# Engineering an antibody Fv against flagellar protein FliL

The target is FliL from Dissulfurispira sp.: MQLDPFITNIGSGKRFLKFSISIELSTPAMAEKAKAKTGMIRDAIIMLITSKTPDDVSSSEGKQQLKDELVTRLNQILGEDSIKNIYFTDFVMQ

The starting Fv, with heavy chain (HC) and light chain (LC) each numbered sequentially: VH: QVQLQESGPGLVKPSETLSLTCSISGVSLSSAIWSWIRQSPGKGLEWIGYIVVGGNANYNPSLKSRLTISVDTSKNQFSLKITSVTAADTAVYYCASIDFDISGALAYWGQGTPVTVSS VL: EIVLTQSPATLSVSPGGRASLSCRASQSIGTKLSWYQQKPGQAPRLVIYGASNRATDISPRFSGSRSGTDFNLTISRMQSGDFAVYFCQQSKSDPYTFGQGTKLEIK

Co-folded model of the target and the binder:
Amino acid sequence: MQLDPFITNIGSGKRFLKFSISIELSTPAMAEKAKAKTGMIRDAIIMLITSKTPDDVSSSEGKQQLKDELVTRLNQILGEDSIKNIYFTDFVMQ
Amino acid sequence: QVQLQESGPGLVKPSETLSLTCSISGVSLSSAIWSWIRQSPGKGLEWIGYIVVGGNANYNPSLKSRLTISVDTSKNQFSLKITSVTAADTAVYYCASIDFDISGALAYWGQGTPVTVSS
Amino acid sequence: EIVLTQSPATLSVSPGGRASLSCRASQSIGTKLSWYQQKPGQAPRLVIYGASNRATDISPRFSGSRSGTDFNLTISRMQSGDFAVYFCQQSKSDPYTFGQGTKLEIK
Repeated sequence: MQLDPFITNIGSGKRFLKFSISIELSTPAMAEKAKAKTGMIRDAIIMLITSKTPDDVSSSEGKQQLKDELVTRLNQILGEDSIKNIYFTDFVMQ
Repeated sequence: QVQLQESGPGLVKPSETLSLTCSISGVSLSSAIWSWIRQSPGKGLEWIGYIVVGGNANYNPSLKSRLTISVDTSKNQFSLKITSVTAADTAVYYCASIDFDISGALAYWGQGTPVTVSS
Repeated sequence: EIVLTQSPATLSVSPGGRASLSCRASQSIGTKLSWYQQKPGQAPRLVIYGASNRATDISPRFSGSRSGTDFNLTISRMQSGDFAVYFCQQSKSDPYTFGQGTKLEIK
């Protein structure tokens, strides 16, 4: 399930982070539930991303930690074990 | 299709607050940087500011003390307020998207809404 | 703040002719300059971004170039729809700024 791109501030509010997320659902049946909750999912992603600093997301380790936190947060929205994995299909800081 | 549409009163009295809304369709607010621009005979095109969902507004310093730009994700809208308006605020107001994949150019524009400040 | 100075203020060109519009930045902006076309009663329309790249659905008759802080928009084989006001705009630093415009009119 590919989400529309995101752009938001990171750090002091002068830097932009543009990223795209693909969600791997545990079953095809979850696709309708996830689609119906796209607004809540996008809001949760923005809230988590804007809590990070540029340093938090600059490294491979930082990006992996962010993916793990996203999976946890989205499973709270959709139900346990709904999200198998999250992929950043684009991730650009300016 | 991404579409932007300005709305608000065309006439505002001096010293009152100008309030405009931009309605977006075809894309989520969190997918772009959203900006207000105005155009007047005296100052030409003037950048007012921009905002992202989950971020802070950035304002033109010459107007900053009178500006509020905000988002309403439930309505897929963003808005502009300018307090204490004068005749110098008479302009056509545009909303637009900034796209930094194209070097920060203003990719999509609303049609513009004329605002006159007059007693 | 970065000042963009456009010249000339008005340019008269015969149909089928060639127009060259200038925009000079008061300091370095790299390639973060865009050009917009505005017809009467309409919003500006993006023509060139990143100094030299044509926007979607813009004719190859439009060309942008940069030399240092000097930027040019060139329109070859002028057609009736090309007579408009053209603005440059920088997106390097806040506040984003526009040139004052060049009116391109029929000779």

Every structure and effect described here comes from computational prediction, not from measurement.

## Step 1: HC A32G

With HC A32G, the binder is expected to bind about as tightly as before. Both residues only graze FliL Ile7 from CDR-H1, so the methyl group seems to matter little. Although HC Phe100 gains contact with FliL Phe16, the starting design is kept.

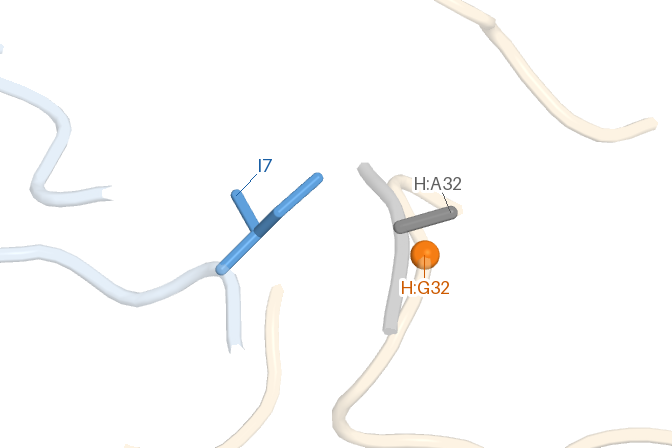
HC A32G beside FliL Ile7, with the old side chain gray, the new residue orange and the target blue. Throughout, dashed lines are the polar contacts of just the one model drawn; the text goes by what most predictions agree on, which may be fewer bonds.

## Step 2: HC S31D

Introducing HC S31D is predicted to lower binding sharply. The CDR-H1 serine hydrogen-bonds to FliL Arg42 and the backbone of FliL Pro5. Aspartate might suit an arginine, but it cannot replace a hydroxyl as a hydrogen-bond donor. That explanation is tentative, because the variant cannot be placed reliably. Serine stays.

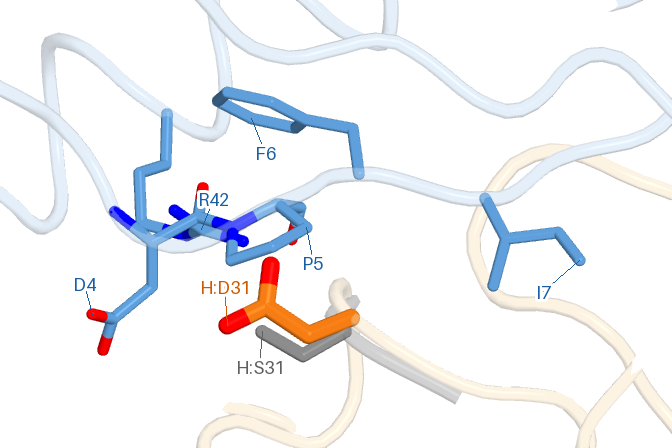
HC S31D, laid onto the earlier pose, near FliL Pro5, Ile7 and Arg42.

## Step 3: HC G104F

Predicted affinity with HC G104F is improved. The CDR-H3 glycine makes no lasting contact, whereas phenylalanine rests against FliL Phe16, and HC Phe100 adds packing with FliL Phe16 and Val92. The new ring probably extends a hydrophobic cluster over the target's strands. This becomes the best design so far.

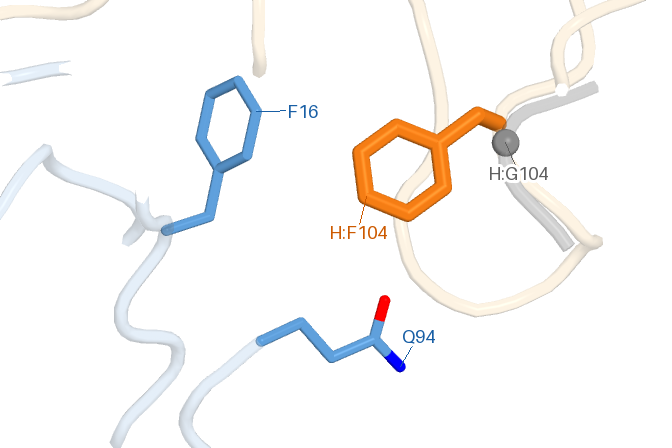
HC G104F with FliL Phe16 and Gln94.

## Step 4: HC I33L

The HC I33L variant is modelled to bind worse and is set aside. Both isomers pack against FliL Ile7 and Phe16 from CDR-H1, but HC Val52 trades FliL Phe16 for Ile7. Moving the side-chain branch may disturb the neighbouring packing in this background.

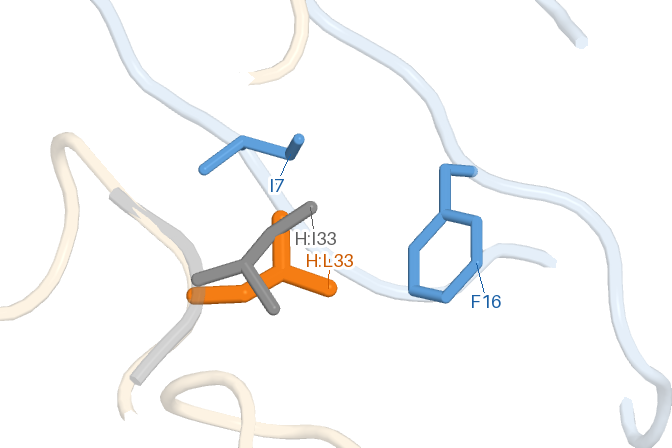
HC I33L with FliL Ile7 and Phe16.

## Step 5: HC I33L/Y50V/N56Y and LC D94Q

With HC I33L/Y50V/N56Y and LC D94Q, the binder is expected to bind more tightly. In CDR-H2, HC Asn56 only brushes FliL Asn9. Tyrosine packs against FliL Asn9 and Ser12, makes a backbone hydrogen bond to that asparagine, and bonds to the backbone of FliL Gly11. HC Leu33 and Val50 keep their predecessors' hydrophobic partners, while HC Phe100 reaches FliL Leu17 and Met93.

In exchange, LC position 94 in CDR-L3 gives up a salt bridge to FliL Lys14, HC Ser28 leaves FliL Arg42, and HC Ser30 loses its backbone bond to FliL Ile7. The tyrosine plausibly offsets these losses, but its contribution is not isolated. All four mutations are carried forward, including one that was unfavorable alone.

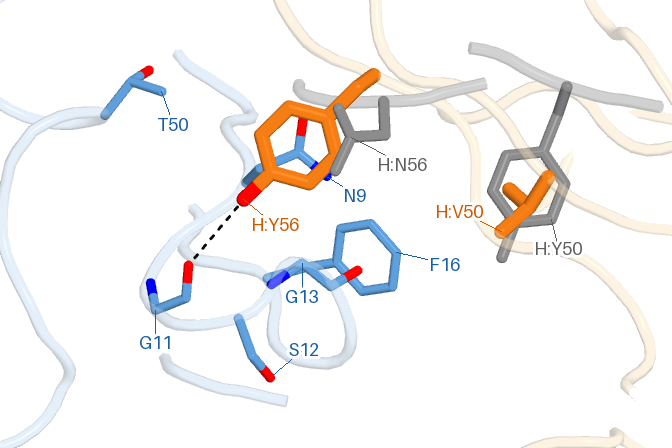
HC Y50V/N56Y with FliL Asn9, Gly11, Ser12 and Phe16.

## Step 6: HC V52L/D101R

Introducing HC V52L/D101R is predicted to lower binding greatly. Leucine preserves valine's packing with FliL Ile7 and Thr8. In CDR-H3, however, arginine replaces a salt bridge to FliL Lys18 with a nearby positive charge, and HC Val50, Tyr56 and Phe100 also lose contacts. Repulsion is the likeliest cause, though the leucine may contribute. Neither is kept.

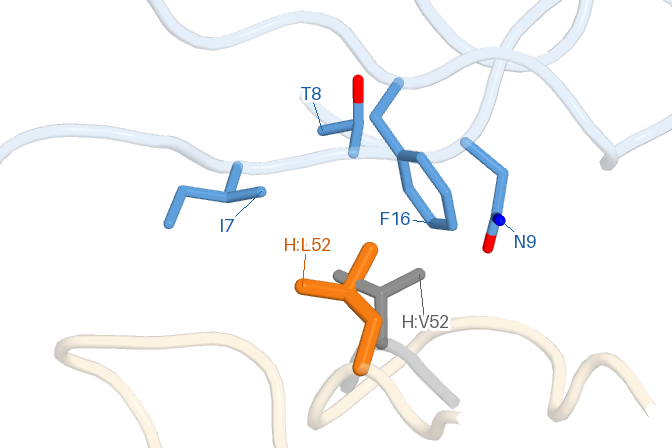
HC V52L with FliL Ile7, Thr8, Asn9 and Phe16.

## Step 7: HC V53I

Predicted affinity with HC V53I is essentially unaltered. Either CDR-H2 side chain merely skims FliL Ile7, so the extra carbon appears to add little. The best design so far stands.

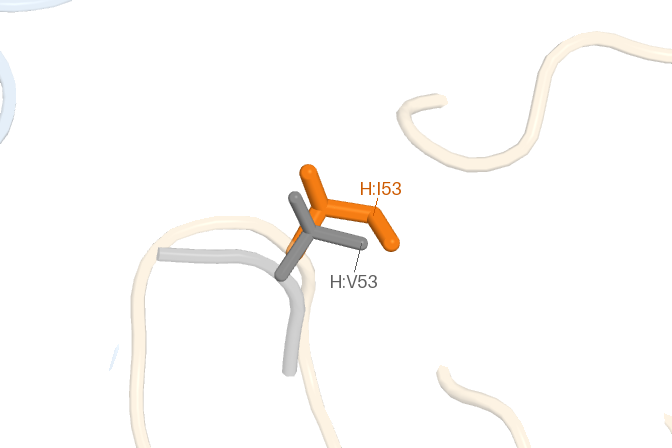
HC V53I, with no target residue close enough to draw.

## Step 8: HC F104I and LC Y96M

The variant with HC F104I and LC Y96M is modelled to bind worse. Isoleucine retains contact with FliL Gln94 but not Phe16, and the CDR-L3 methionine loses tyrosine's light touch on that same ring. HC Val50 also leaves it, although HC Val52 gains it. Poorer coverage of FliL Phe16 may explain the result, and both mutations are dropped.

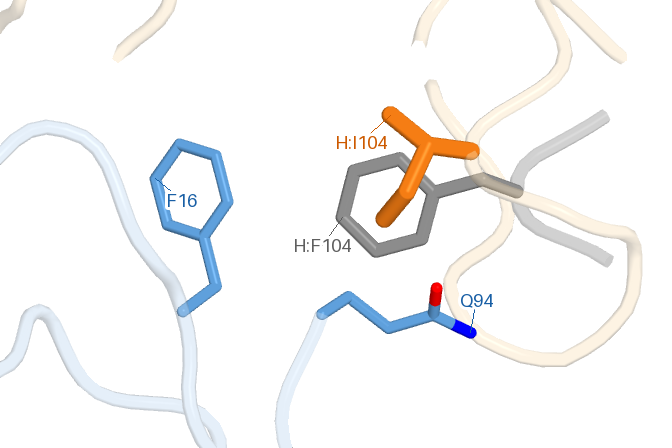
HC F104I with FliL Phe16 and Gln94.

## Step 9: HC S31D/L33E/G55E and LC S91T

With HC S31D/L33E/G55E and LC S91T, the binder is expected to bind far less tightly. No dependable arrangement emerges, so only the old contacts offer clues. HC Leu33 lies against FliL Ile7 and Phe16, a nonpolar surface ill suited to glutamate. HC Ser31 and Gly55 make marginal contacts, and LC Ser91 makes a backbone hydrogen bond to FliL Gln94. HC S31D was already damaging alone, so several changes may share responsibility. None is retained.

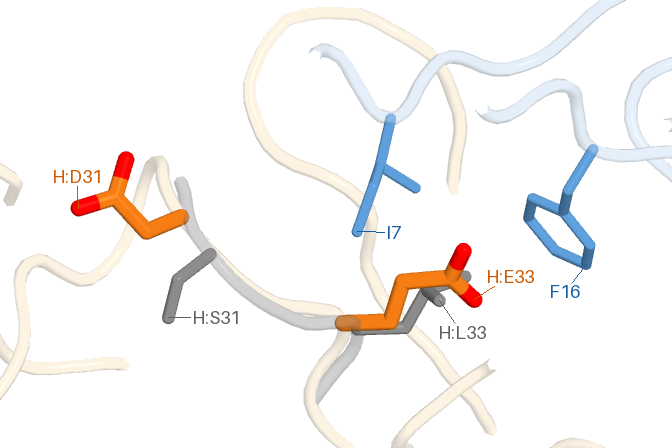
HC S31D/L33E, laid onto the earlier pose, with FliL Ile7 and Phe16.

## Step 10: HC V53I/I102M

Introducing HC V53I/I102M is predicted to raise binding. HC Ile53 only grazes FliL Ile7 and Ile46, and neither residue at CDR-H3 position 102 holds a target contact. HC Asp101 gains packing with FliL Lys18, while HC Val50, HC Phe100 and LC Ser91 lose contacts.

Since HC V53I alone was neutral, the methionine seems to matter, by itself or in combination, but the contacts do not clearly show why. This is now the best design so far.

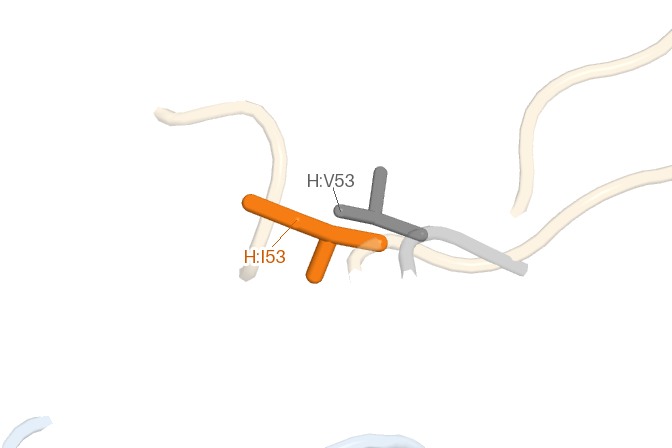
HC V53I, with no target residue within drawing range.

## Step 11: HC F100Q and LC K32Y

Predicted affinity with HC F100Q and LC K32Y is severely compromised, and the binding geometry becomes uncertain. HC Phe100 spans FliL Ile7, Phe16, Leu17, Lys18, Val92 and Gln94, a surface that polar glutamine probably cannot cover as well. LC Lys32 in CDR-L1 hydrogen-bonds to FliL Gln94, so replacing it may also be costly. Both original residues stay.

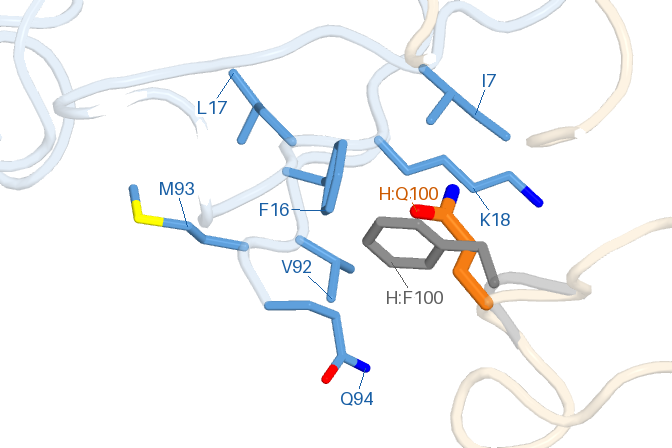
HC F100Q, laid onto the earlier pose, with FliL Ile7, Phe16, Lys18, Val92 and Gln94.

## Step 12: HC F104L

The HC F104L variant is modelled to bind about as well. Leucine keeps packing with both FliL Phe16 and Gln94, unlike the isoleucine of step 8, and HC Phe100 and LC Gln94 gain hydrogen bonds. Hydrophobic reach may matter more here than aromaticity. Phenylalanine is retained.

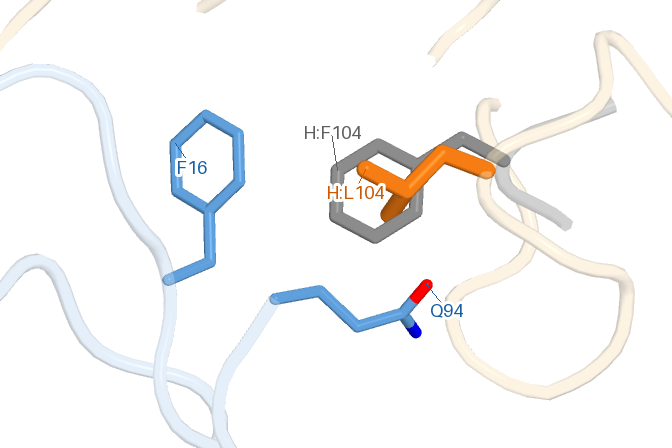
HC F104L with FliL Phe16 and Gln94.

## Step 13: HC S31P

With HC S31P, the binder is expected to bind less tightly. Serine now only brushes FliL Ile7, whereas proline packs against FliL Pro5 and Ile7, so the contacts do not explain the decline. Proline's rigid backbone and missing amide hydrogen may suit the loop poorly. It is not kept.

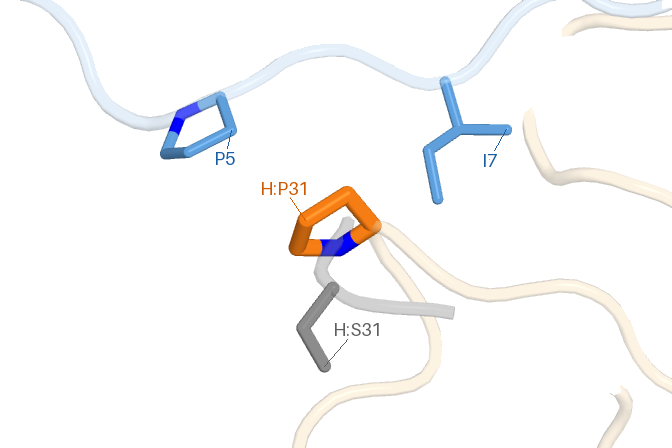
HC S31P with FliL Pro5 and Ile7.

## Step 14: LC Y96F

Introducing LC Y96F is predicted to leave binding intact. A faint contact with FliL Phe16 disappears. HC Tyr56 loses a hydrogen bond to the backbone of FliL Gly13, while LC Gln94 gains one to that of FliL Lys14. The hydroxyl seems dispensable, but the best design so far is unchanged.

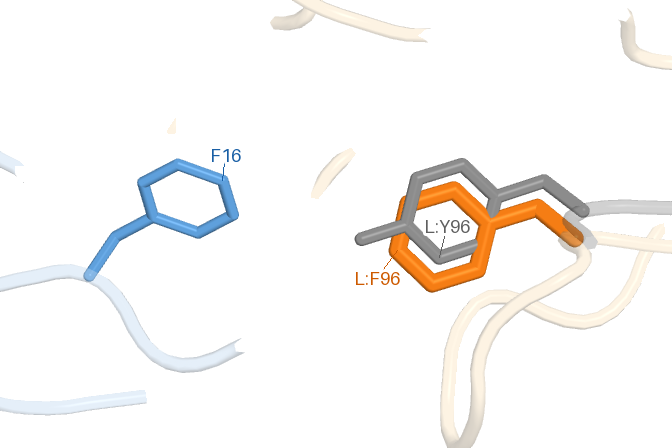
LC Y96F with FliL Phe16.

## Step 15: HC V52I/Y56G/F104Y and LC Q94Y

Predicted affinity with HC V52I/Y56G/F104Y and LC Q94Y falls steeply, leaving no trustworthy placement. Glycine removes the ring lying against FliL Asn9 and Gly13 and may loosen CDR-H2. The other mutations all enlarge side chains bordering FliL Phe16 and could crowd it. These effects cannot be separated, and the set is discarded.

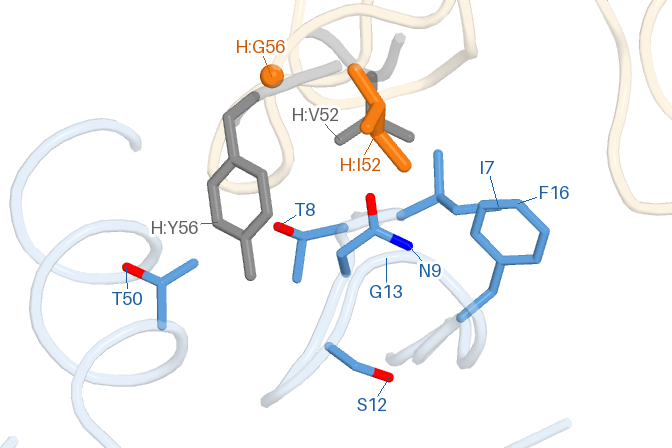
HC V52I/Y56G, laid onto the earlier pose, with FliL Thr8, Asn9, Gly13 and Phe16.

## Step 16: HC V50T

The HC V50T variant is modelled to bind worse. Valine lightly touches FliL Phe16, while similarly sized threonine makes no persistent contact. A hydroxyl may be unwelcome on so short a side chain beside the hydrophobic cluster. Valine stays.

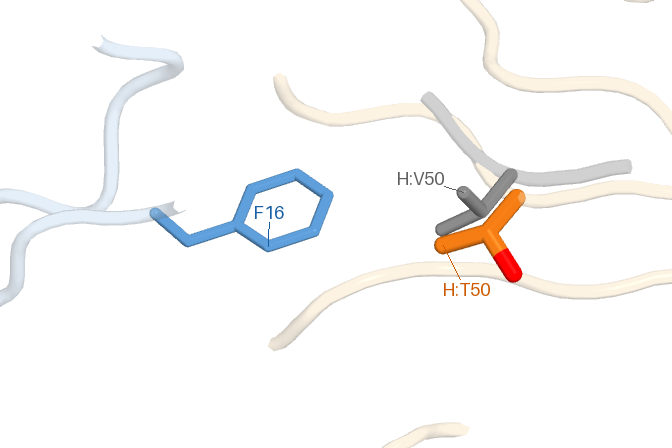
HC V50T with FliL Phe16.

## Step 17: HC V52I/D101P

With HC V52I/D101P, the binder is expected to bind far less tightly. Packing at HC position 52 shifts from FliL Thr8 and Phe16 to Ile7, Thr8 and Asn9. Proline forfeits the salt bridge to FliL Lys18, and HC Tyr56 loses its bond to FliL Gly13. As in step 6, the lost charge pair is a likely cause, but both steps also alter HC Val52. Neither mutation is kept.

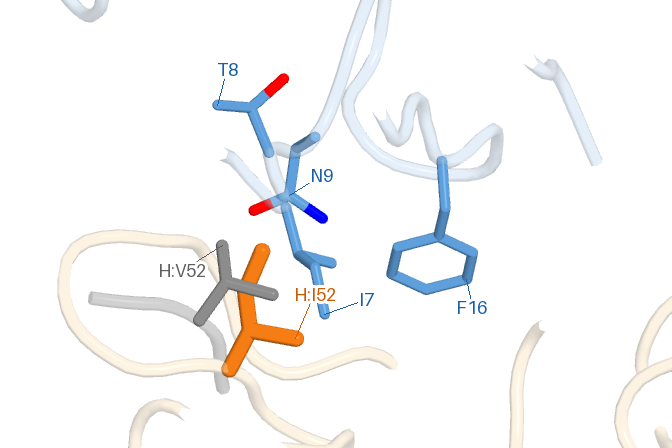
HC V52I with FliL Ile7, Thr8, Asn9 and Phe16.

## The final design

The best design overall comes from step 10: VH: QVQLQESGPGLVKPSETLSLTCSISGVSLSSALWSWIRQSPGKGLEWIGVIVIGGYANYNPSLKSRLTISVDTSKNQFSLKITSVTAADTAVYYCASIDFDMSFALAYWGQGTPVTVSS VL: EIVLTQSPATLSVSPGGRASLSCRASQSIGTKLSWYQQKPGQAPRLVIYGASNRATDISPRFSGSRSGTDFNLTISRMQSGDFAVYFCQQSKSQPYTFGQGTKLEIK

It carries HC I33L/Y50V/V53I/N56Y/I102M/G104F and LC D94Q. It is predicted to bind far better than the starting Fv, with moderate confidence in the modelled interface.

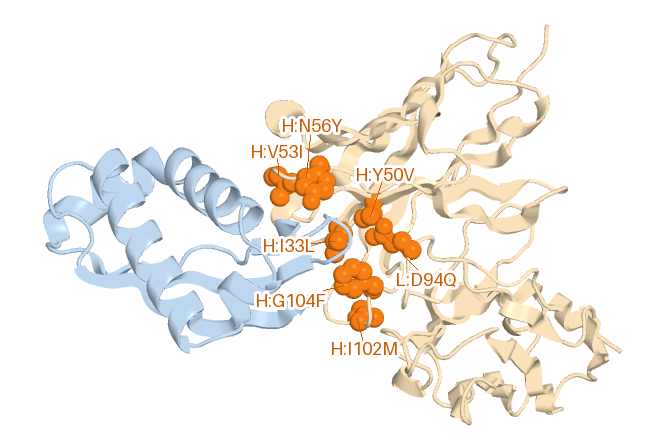
The final complex, with FliL pale blue, the binder pale orange and side chains that differ from the start as orange spheres.

## What FliL asks of a binder

The predictions favor hydrophobic coverage of the strand surface around FliL Ile7 and Phe16. HC Phe100 makes the broadest contact, supported by aliphatic residues at HC 33 and 52 and by phenylalanine or leucine at HC 104. Around this core, they favor tyrosine at HC 56 against FliL Asn9 and the adjoining loop, and an acidic residue at HC 101 facing FliL Lys18. HC Asn58 and LC Lys32 add hydrogen bonds to FliL Gly13 and Gln94, respectively.

Single mutations argue against aspartate or proline at HC 31 and threonine at HC 50. Combined mutations suggest, less directly, avoiding charge at HC 33, a polar residue at HC 100, glycine at HC 56, and arginine or proline at HC 101.